Designing a minibinder against dTDP-4-dehydrorhamnose 3,5-epimerase

An exposed β-strand offers a binder backbone hydrogen bonds, but water can supply those too. The site considered here, on dTDP-4-dehydrorhamnose 3,5-epimerase from Clostridia, set such a strand among a mixture of nonpolar and charged side chains. The chemical problem was to pair with the strand and cover the greasy surface without burying polar groups that had no partner.

The target sequence was: MDQHLSIEKTEIQGLYVVNPASYKSDEDLIVETYNSQELLKNSLNMTFVQENQSMSVKGVLRGLHVQKNFPQGKLVRVVRGKIYDVAVDTRTTSSTYGDWYGVELSADNKKQFYIPEGFAHGFYVISDIAEVCFKVSDYWHPNDEIGIPWNDPELKINWPIKENEMPIIADKDLHYDSFSLLKEKLVQREE

The starting design, a 63-residue minibinder, was: KRYAIVLKDEDNVAAAARLLQKLMEEDNDDDESEDEKVERILKKLREALKERGITDYKIEPYN

Folding the sequences together gives this model.
Amino acid sequence: MDQHLSIEKTEIQGLYVVNPASYKSDEDLIVETYNSQELLKNSLNMTFVQENQSMSVKGVLRGLHVQKNFPQGKLVRVVRGKIYDVAVDTRTTSSTYGDWYGVELSADNKKQFYIPEGFAHGFYVISDIAEVCFKVSDYWHPNDEIGIPWNDPELKINWPIKENEMPIIADKDLHYDSFSLLKEKLVQREE
Amino acid sequence: KRYAIVLKDEDNVAAAARLLQKLMEEDNDDDESEDEKVERILKKLREALKERGITDYKIEPYN
Repeated sequence: MDQHLSIEKTEIQGLYVVNPASYKSDEDLIVETYNSQELLKNSLNMTFVQENQSMSVKGVLRGLHVQKNFPQGKLVRVVRGKIYDVAVDTRTTSSTYGDWYGVELSADNKKQFYIPEGFAHGFYVISDIAEVCFKVSDYWHPNDEIGIPWNDPELKINWPIKENEMPIIADKDLHYDSFSLLKEKLVQREE
Repeated sequence: KRYAIVLKDEDNVAAAARLLQKLMEEDNDDDESEDEKVERILKKLREALKERGITDYKIEPYN
């Protein structure tokens, strides 16, 4: 059964869920994981310069990360497994600054998360393993990266962590300043 | 009570996650509350990490 590309809008301008086109026969499934012309027809015109694939194990929580001077837009999909993918609007002049949206991405649902520049990003691994593929609109600049706490009391991100589950977090992702301080950091100029 | 497992050495993140996953999959007493299950799992996790020489971690409560 063939599926056409469709876009699900969120309440945050520029943040979308993409349902890619797919073509199924008795013997094959082809998913069109990227078609820039079809995205452009829907006014999704981000240019990606690099693509990465990672593997993480169940319970790992990464983020939230944003680059200040070299902002990264992203197109995120899951090749194997399932994650809860989260984006936080950090565009300082946005009417939805500090709003967030989370979506389950999986190999089975084929959904992709289209995240504009100016968003912080993180994810939580739901399946035993997850292989995540993401395109970015600018290169990784480690010295330009700012973090936001995954459990920030102002953001109140509703991670799907079950009562008896415990997220596994690298120490660097625990020591970020609160979200309340982020706007000041984003408008400050480096010397 | 809810907890996060924090690893100072990123090289240990995958190992800790696999250990926790295995502990979460073990059968438990049907009379055990979720809080009792979590405490049992944390105790076993500390033991398993110690056996592997992983000592640079924290177990942090959160809301």

Its first strand paired with target Pro167, Ile169 and Asp171, while two helices covered the neighboring surface. All structures and binding outcomes here were predicted from modeled complexes, not measured. Each mutant was compared with its parent, the best design up to that point, and every change was in the binder.

1. Ala4 was changed to Val and Glu10 to Asp. Ala4, on the first strand, had touched target Pro167; Glu10, in the first helix, had formed a salt bridge with target Arg62 and rested against Ala170. The mutant was a better predicted binder and became the parent. Val4 reached target Trp150 and Ile169 as well as Pro167, while Asp10 kept the glutamate's contacts. Fuller coverage of this nonpolar patch was the likelier source of the gain, although neither change was tested alone.

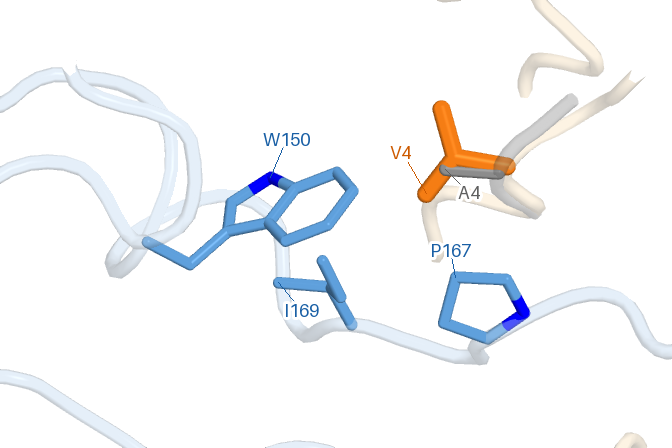
Binder Ala4 to Val beside target Trp150, Pro167 and Ile169, with the old side chain gray, the new one orange and target residues blue. Only one of the repeated predictions is pictured each time, with dashes for its possible hydrogen bonds; only those that persist from model to model count as bonds in the text.

2. This mutant carried Gln21 to Asn in the first helix and Glu34 to Thr in the second. The old residues had hydrogen-bonded to target Asp128 and Asn164, respectively. It scored above the parent, and both changes were kept. Asn21 bonded instead to the backbone of target Lys58, and Thr34 lay against target Glu163 and Asn164. The shorter amide may have found a better partner, or removing an acid near Glu163 may have eased repulsion.

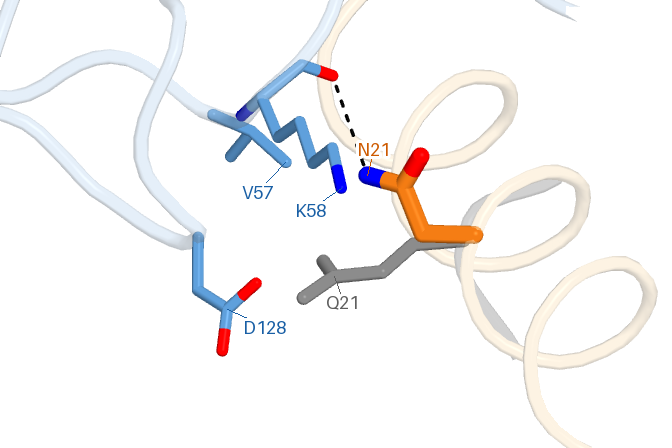
Binder Gln21 to Asn, with target Val57, Lys58 and Asp128.

3. The changes were Ala15 to Met, Val38 to Asn and Lys58 to Glu. Only Val38, in the second helix, had made steady contact, with target Asn164 and Met166. The predicted effect was negative, so the parent stayed. Asn38 retained Met166 but lost Asn164, and the other new residues did not engage the target. The contacts did not reveal which change was responsible.

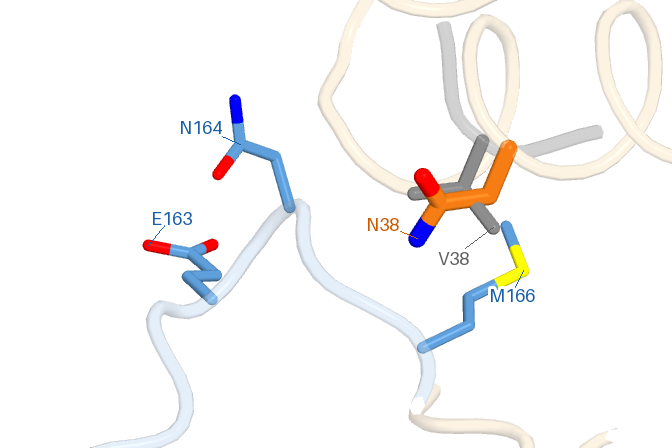
Binder Val38 to Asn, with target Glu163, Asn164 and Met166.

4. Val4 to Trp was combined with Arg18 to Thr and Asn21 to Tyr. Val4 had occupied the patch at target Trp150, Arg18 had leaned on target Val57, and Asn21 had bonded to target Lys58. This was a far poorer predicted binder and was dropped. No reliable bound arrangement emerged, so new contacts could not be read. Crowding by either large aromatic ring was a plausible cause.

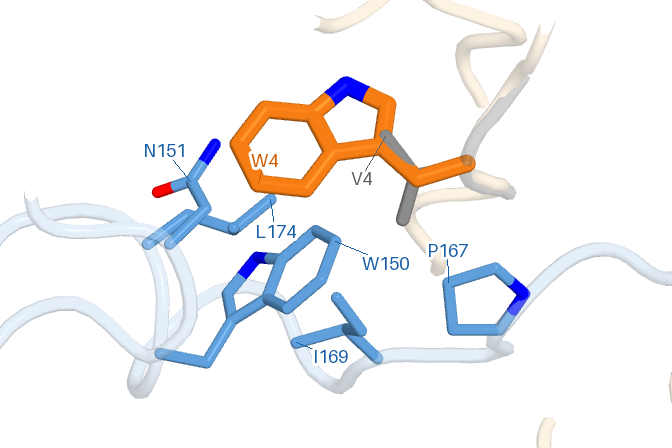
Binder Val4 to Trp, with target Trp150, Pro167, Ile169 and Leu174.

5. Tyr3 was changed to Trp and Ala14 to Tyr. Tyr3, on the first strand, had rested on target Met166, while Ala14, in the first helix, had only grazed target Val57. The mutant scored below the parent and was set aside. Trp3 still touched Met166 and Tyr14 reached target Met55 and Val57, but binder Ala17 lost target Ile168. The added bulk may have propped the helix away from the surface.

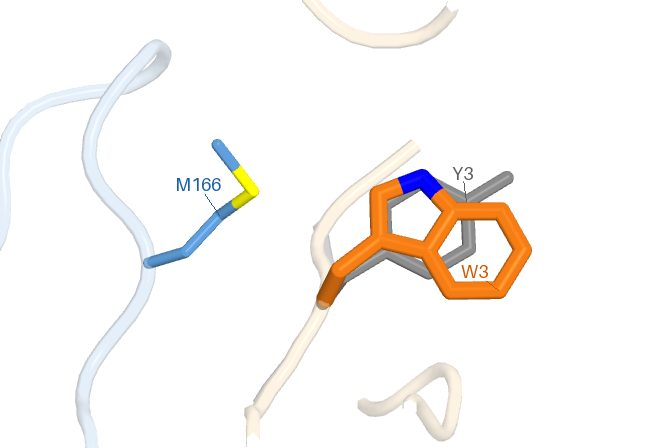
Binder Tyr3 to Trp, with target Met166.

6. Next came Lys8 to Arg, Asp10 to Ala and Leu42 to Gly. Lys8, in a loop, had touched target Asp171, Asp10 had paired with target Arg62, and Leu42, in the second helix, had covered target Met166. The predicted effect was strongly negative, and nothing was kept. The binder could not be placed with confidence. Alanine cannot form a salt bridge, and glycine removes nonpolar surface and tends to loosen helices, so either could have contributed.

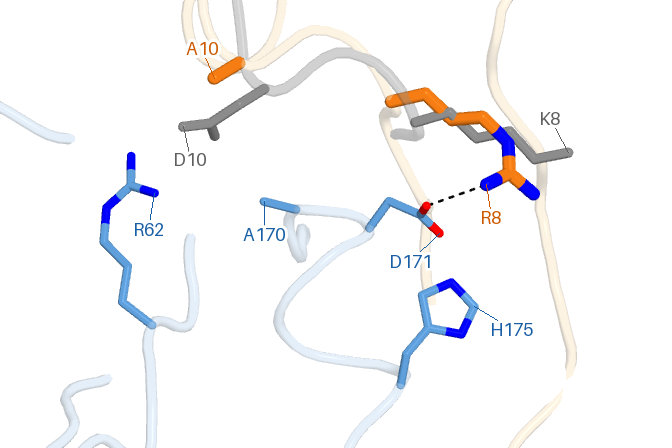
Binder Lys8 to Arg and Asp10 to Ala, with target Arg62, Ala170, Asp171 and His175.

7. Val6 to Lys accompanied Val38 to Tyr. Val6, on the first strand, had lain against target Asp171 and Leu174, and Val38 against target Asn164 and Met166. Scoring far below the parent, this mutant was discarded. Lys6 kept only Leu174. Tyr38 stayed on Met166 and hydrogen-bonded to the backbone of target Glu163, but binder Thr34 lost Asn164 and binder Ala17 lost target Ile168. A charge beside leucine, or a ring that displaced the helices, may have outweighed the new bond.

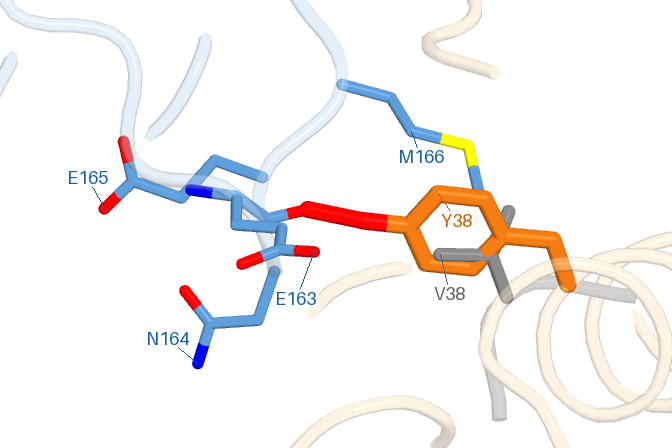
Binder Val38 to Tyr, with target Glu163, Asn164, Glu165 and Met166.

8. Ala17 was changed to Trp and Lys37 to Gln. Ala17, in the first helix, had sat against target Val57 and Ile168, whereas Lys37 had merely brushed target Asn164. The result was a much poorer predicted binder, and the parent stood. Modeling gave no dependable complex. Most likely an indole could not fit where a methyl group had met the target, though the second change could not be excluded.

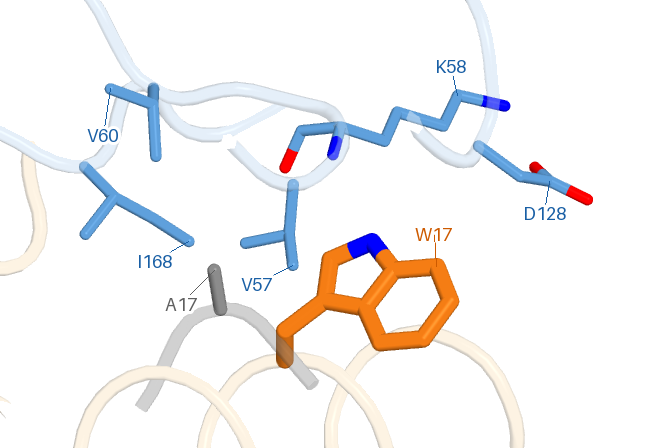
Binder Ala17 to Trp, with target Val57, Val60 and Ile168.

9. This mutant joined Lys8 to Phe with Asn21 to Thr. Lys8 had contacted target Asp171, and Asn21 had bonded to the backbone of target Lys58. It scored far below the parent and was not retained. Phe8 still touched Asp171, but Thr21 only skimmed target Lys58 and Asp128, and binder Ala17 left target Ile168. Losing the hydrogen bond, or the positive charge beside an aspartate, could have explained the decline.

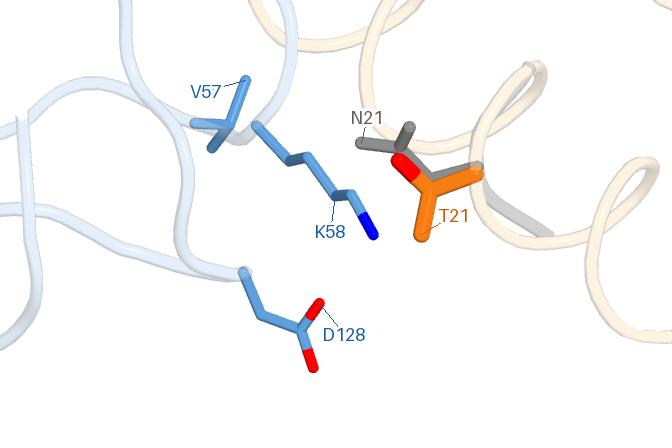
Binder Asn21 to Thr, with target Val57, Lys58 and Asp128.

10. The changes were Tyr3 to Met, Val38 to Arg and Tyr62 to Asp. Tyr3 and Val38 had shared target Met166, with Val38 also touching Asn164, and Tyr62, near the C-terminus, had covered target Trp150 and Pro167. The predicted effect was large and negative, leaving the parent in place. Met3 and Arg38 both met Met166. Asp62 kept Trp150 and hydrogen-bonded to target Asn151 but gave up Pro167, and binder Arg2 lost its bond to target Lys162. A carboxylate was probably a poor cover for nonpolar rings, although the other changes may have shared the blame.

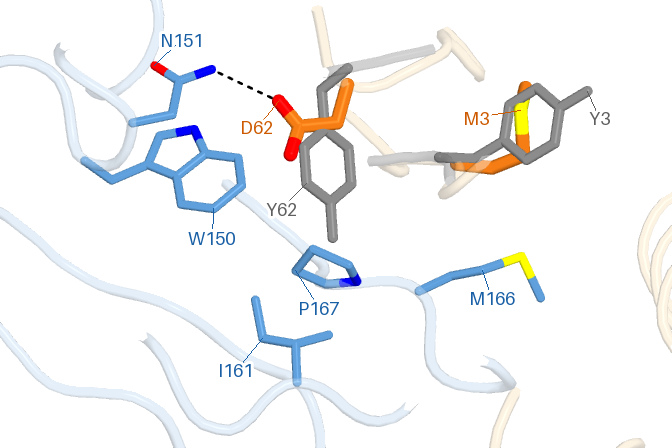
Binder Tyr62 to Asp and Tyr3 to Met, with target Trp150, Asn151, Met166 and Pro167.

11. Val4 was changed to Glu and Arg18 to Ile. Val4 had contacted target Trp150, Pro167 and Ile169, and Arg18 target Val57. A far poorer predicted binder resulted, and it was dropped. Glu4 hydrogen-bonded to Trp150 and touched target Ile169 and Leu174 but lost Pro167; Ile18 stayed on Val57. The bond probably did not repay the cost of stripping water from a charge in a greasy patch.

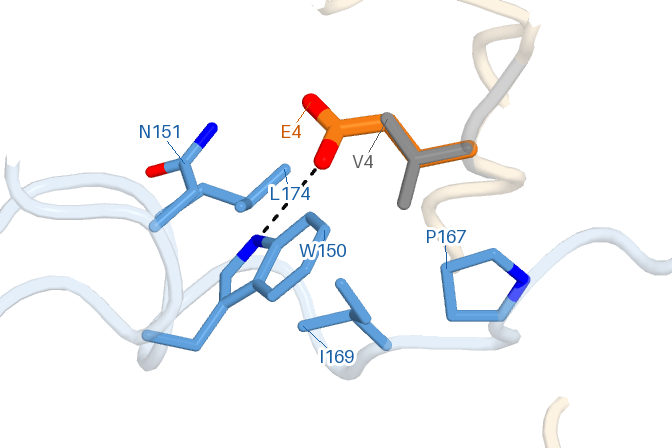
Binder Val4 to Glu, with target Trp150, Pro167, Ile169 and Leu174.

12. Asn28 to Lys, Val38 to Asn and Glu60 to Leu came together. Val38 had touched target Asn164 and Met166; Asn28, in a loop, and Glu60, on the second strand, had lacked steady target contacts. The mutant scored above the parent and replaced it. Leu60 met target Leu174, binder Val6 gained target Ile169, and binder Lys58 formed a salt bridge with target Asp171. Asn38 kept only Met166, and Lys28 made no lasting contact. Since Asn38 had also appeared in the poorer mutant 3, the leucine's nonpolar contact was the more attractive explanation, though unproven.

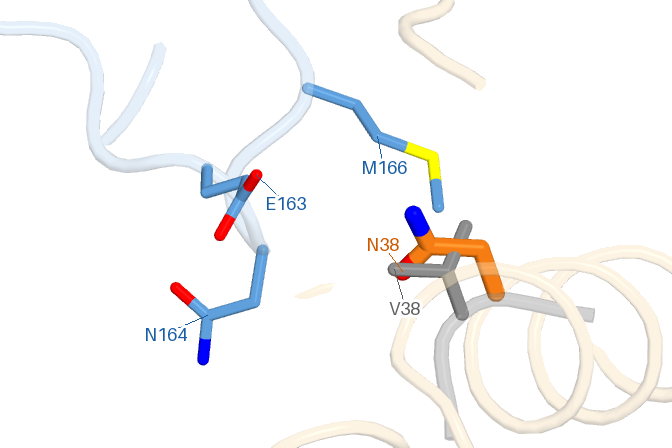
Binder Val38 to Asn, with target Glu163, Asn164 and Met166.

13. In the first helix, Asp10 was changed to Tyr and Leu20 to Trp. Asp10 had engaged target Arg62 and Ala170, and Leu20 target Met166 and Ile168. The predicted effect was strongly negative, and neither change was kept. Tyr10 lost its predecessor's partners and only grazed target Met55. Trp20 kept Met166 and bonded to the backbone of target Asn164 but lost Ile168. Binder Leu7 also lost its backbone bonds to target Ile169 and Asp171, suggesting that added bulk or the missing salt bridge had partly opened the strand pairing.

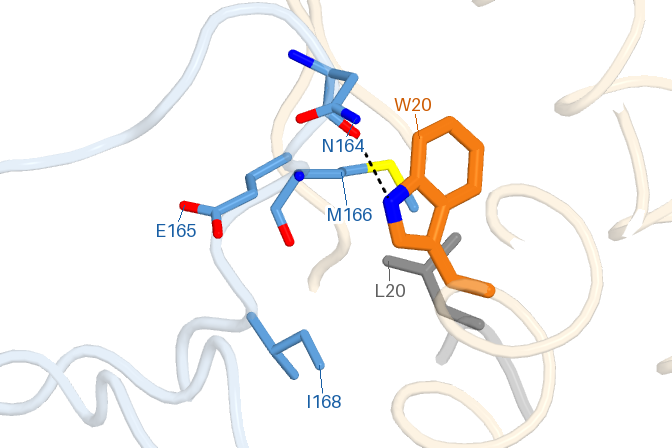
Binder Leu20 to Trp, with target Asn164, Glu165, Met166 and Ile168.

14. This mutant carried Val4 to Ile, Ile5 to Leu and Lys58 to Asn. Val4 had occupied the target's Trp150 patch, Ile5 had lain on target Met166 and Ile168, and Lys58 had paired with target Asp171. It scored far below the parent and was discarded. Ile4 added target Leu174, Leu5 kept its backbone pairing but lost Met166, and Asn58 had no steady partner. Binder Asp10 also lost target Arg62 and Ala170. Small differences in shape along the strand may have shifted the binder, but their cost could not be separated from that of removing the lysine.

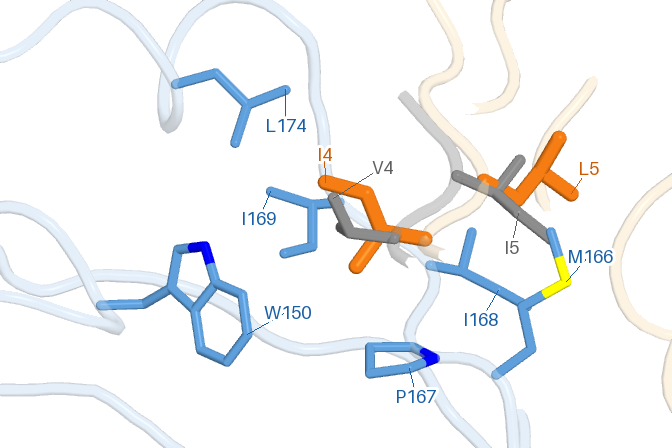
Binder Val4 to Ile and Ile5 to Leu, with target Trp150, Met166, Pro167, Ile168, Ile169 and Leu174.

15. Leu7 was changed to Val and Asp10 back to Glu. Leu7 had made backbone bonds with target Ile169 and Asp171, and Asp10 had engaged target Arg62 and Ala170. The predicted effect was about neutral, so the parent stayed. The new residues preserved those contacts, although binder Lys58 lost its salt bridge to Asp171. Position 7 apparently worked through its backbone, and either acid seemed to serve at position 10.

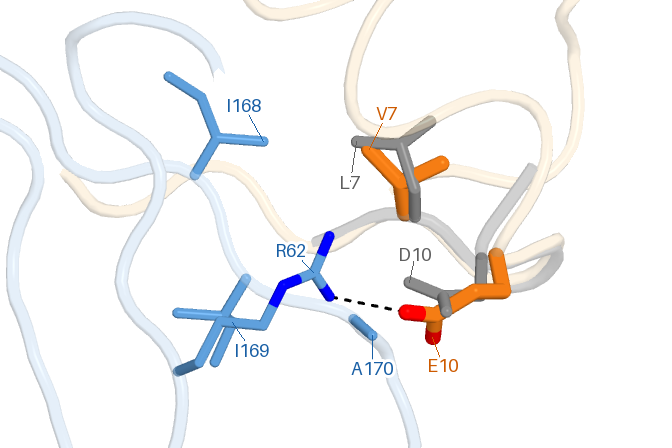
Binder Leu7 to Val and Asp10 to Glu, with target Arg62, Ile168, Ile169 and Ala170.

16. Met24 to Ile was paired with Lys58 to Glu. Met24, in the first helix, had touched target Asn164, and Lys58 had formed the salt bridge with target Asp171. The mutant scored about level with the parent, which was retained. Ile24 scarcely reached Asn164, and Glu58 placed a negative charge near Asp171. That salt bridge was perhaps worth little, as is common for ion pairs exposed to water.

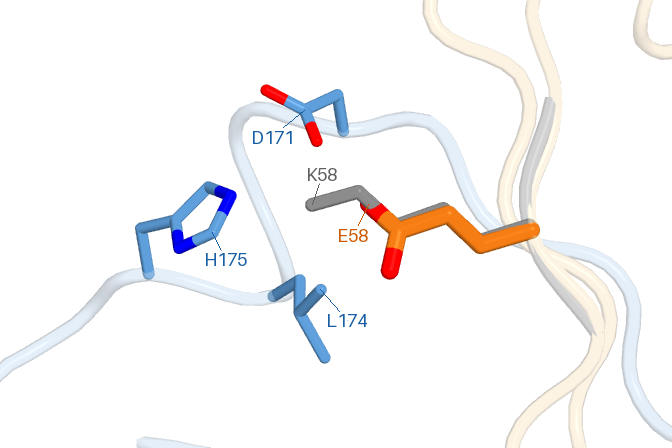
Binder Lys58 to Glu, with target Asp171, Leu174 and His175.

The best design overall was mutant 12, a far better predicted binder than the starting design, with a confidently modeled interface. It carried Ala4 to Val, Glu10 to Asp, Gln21 to Asn, Asn28 to Lys, Glu34 to Thr, Val38 to Asn and Glu60 to Leu.

Its sequence was: KRYVIVLKDDDNVAAAARLLNKLMEEDKDDDESTDEKNERILKKLREALKERGITDYKILPYN

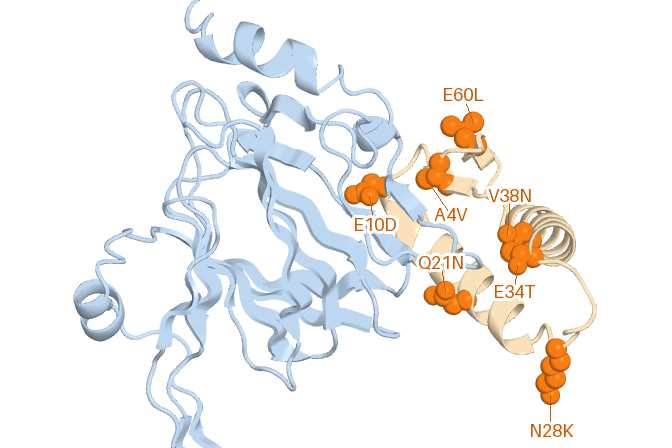
The whole final complex, with the target pale blue, the binder pale orange and side chains that differ from the start as orange spheres.

Because changes always came in groups, the preferences at single positions remained inferences. The predictions favored a binder strand whose backbone at positions 5 and 7 paired with target Pro167, Ile169 and Asp171, surrounded by closely fitted nonpolar side chains. Binder Val4 and Tyr62 covered target Trp150 and Pro167; binder Tyr3, Ile5, Leu20 and Leu42 enclosed target Met166; and binder Val6 and Leu60 met target Leu174. Along the first helix, the predictions favored an acid at position 10 for target Arg62, a small residue at 17, and asparagine at 21 for the backbone of target Lys58.

The side chains at binder positions 7, 24 and 58 appeared more forgiving. The predictions disfavored mutants with large aromatics at 4, 10, 14, 17, 20, 21 or 38, with charges at 4, 6, 38 or 62, or with reshaped side chains at 4 and 5 together. A new hydrogen bond did not rescue designs that disturbed the strand pairing or the nonpolar fit around it.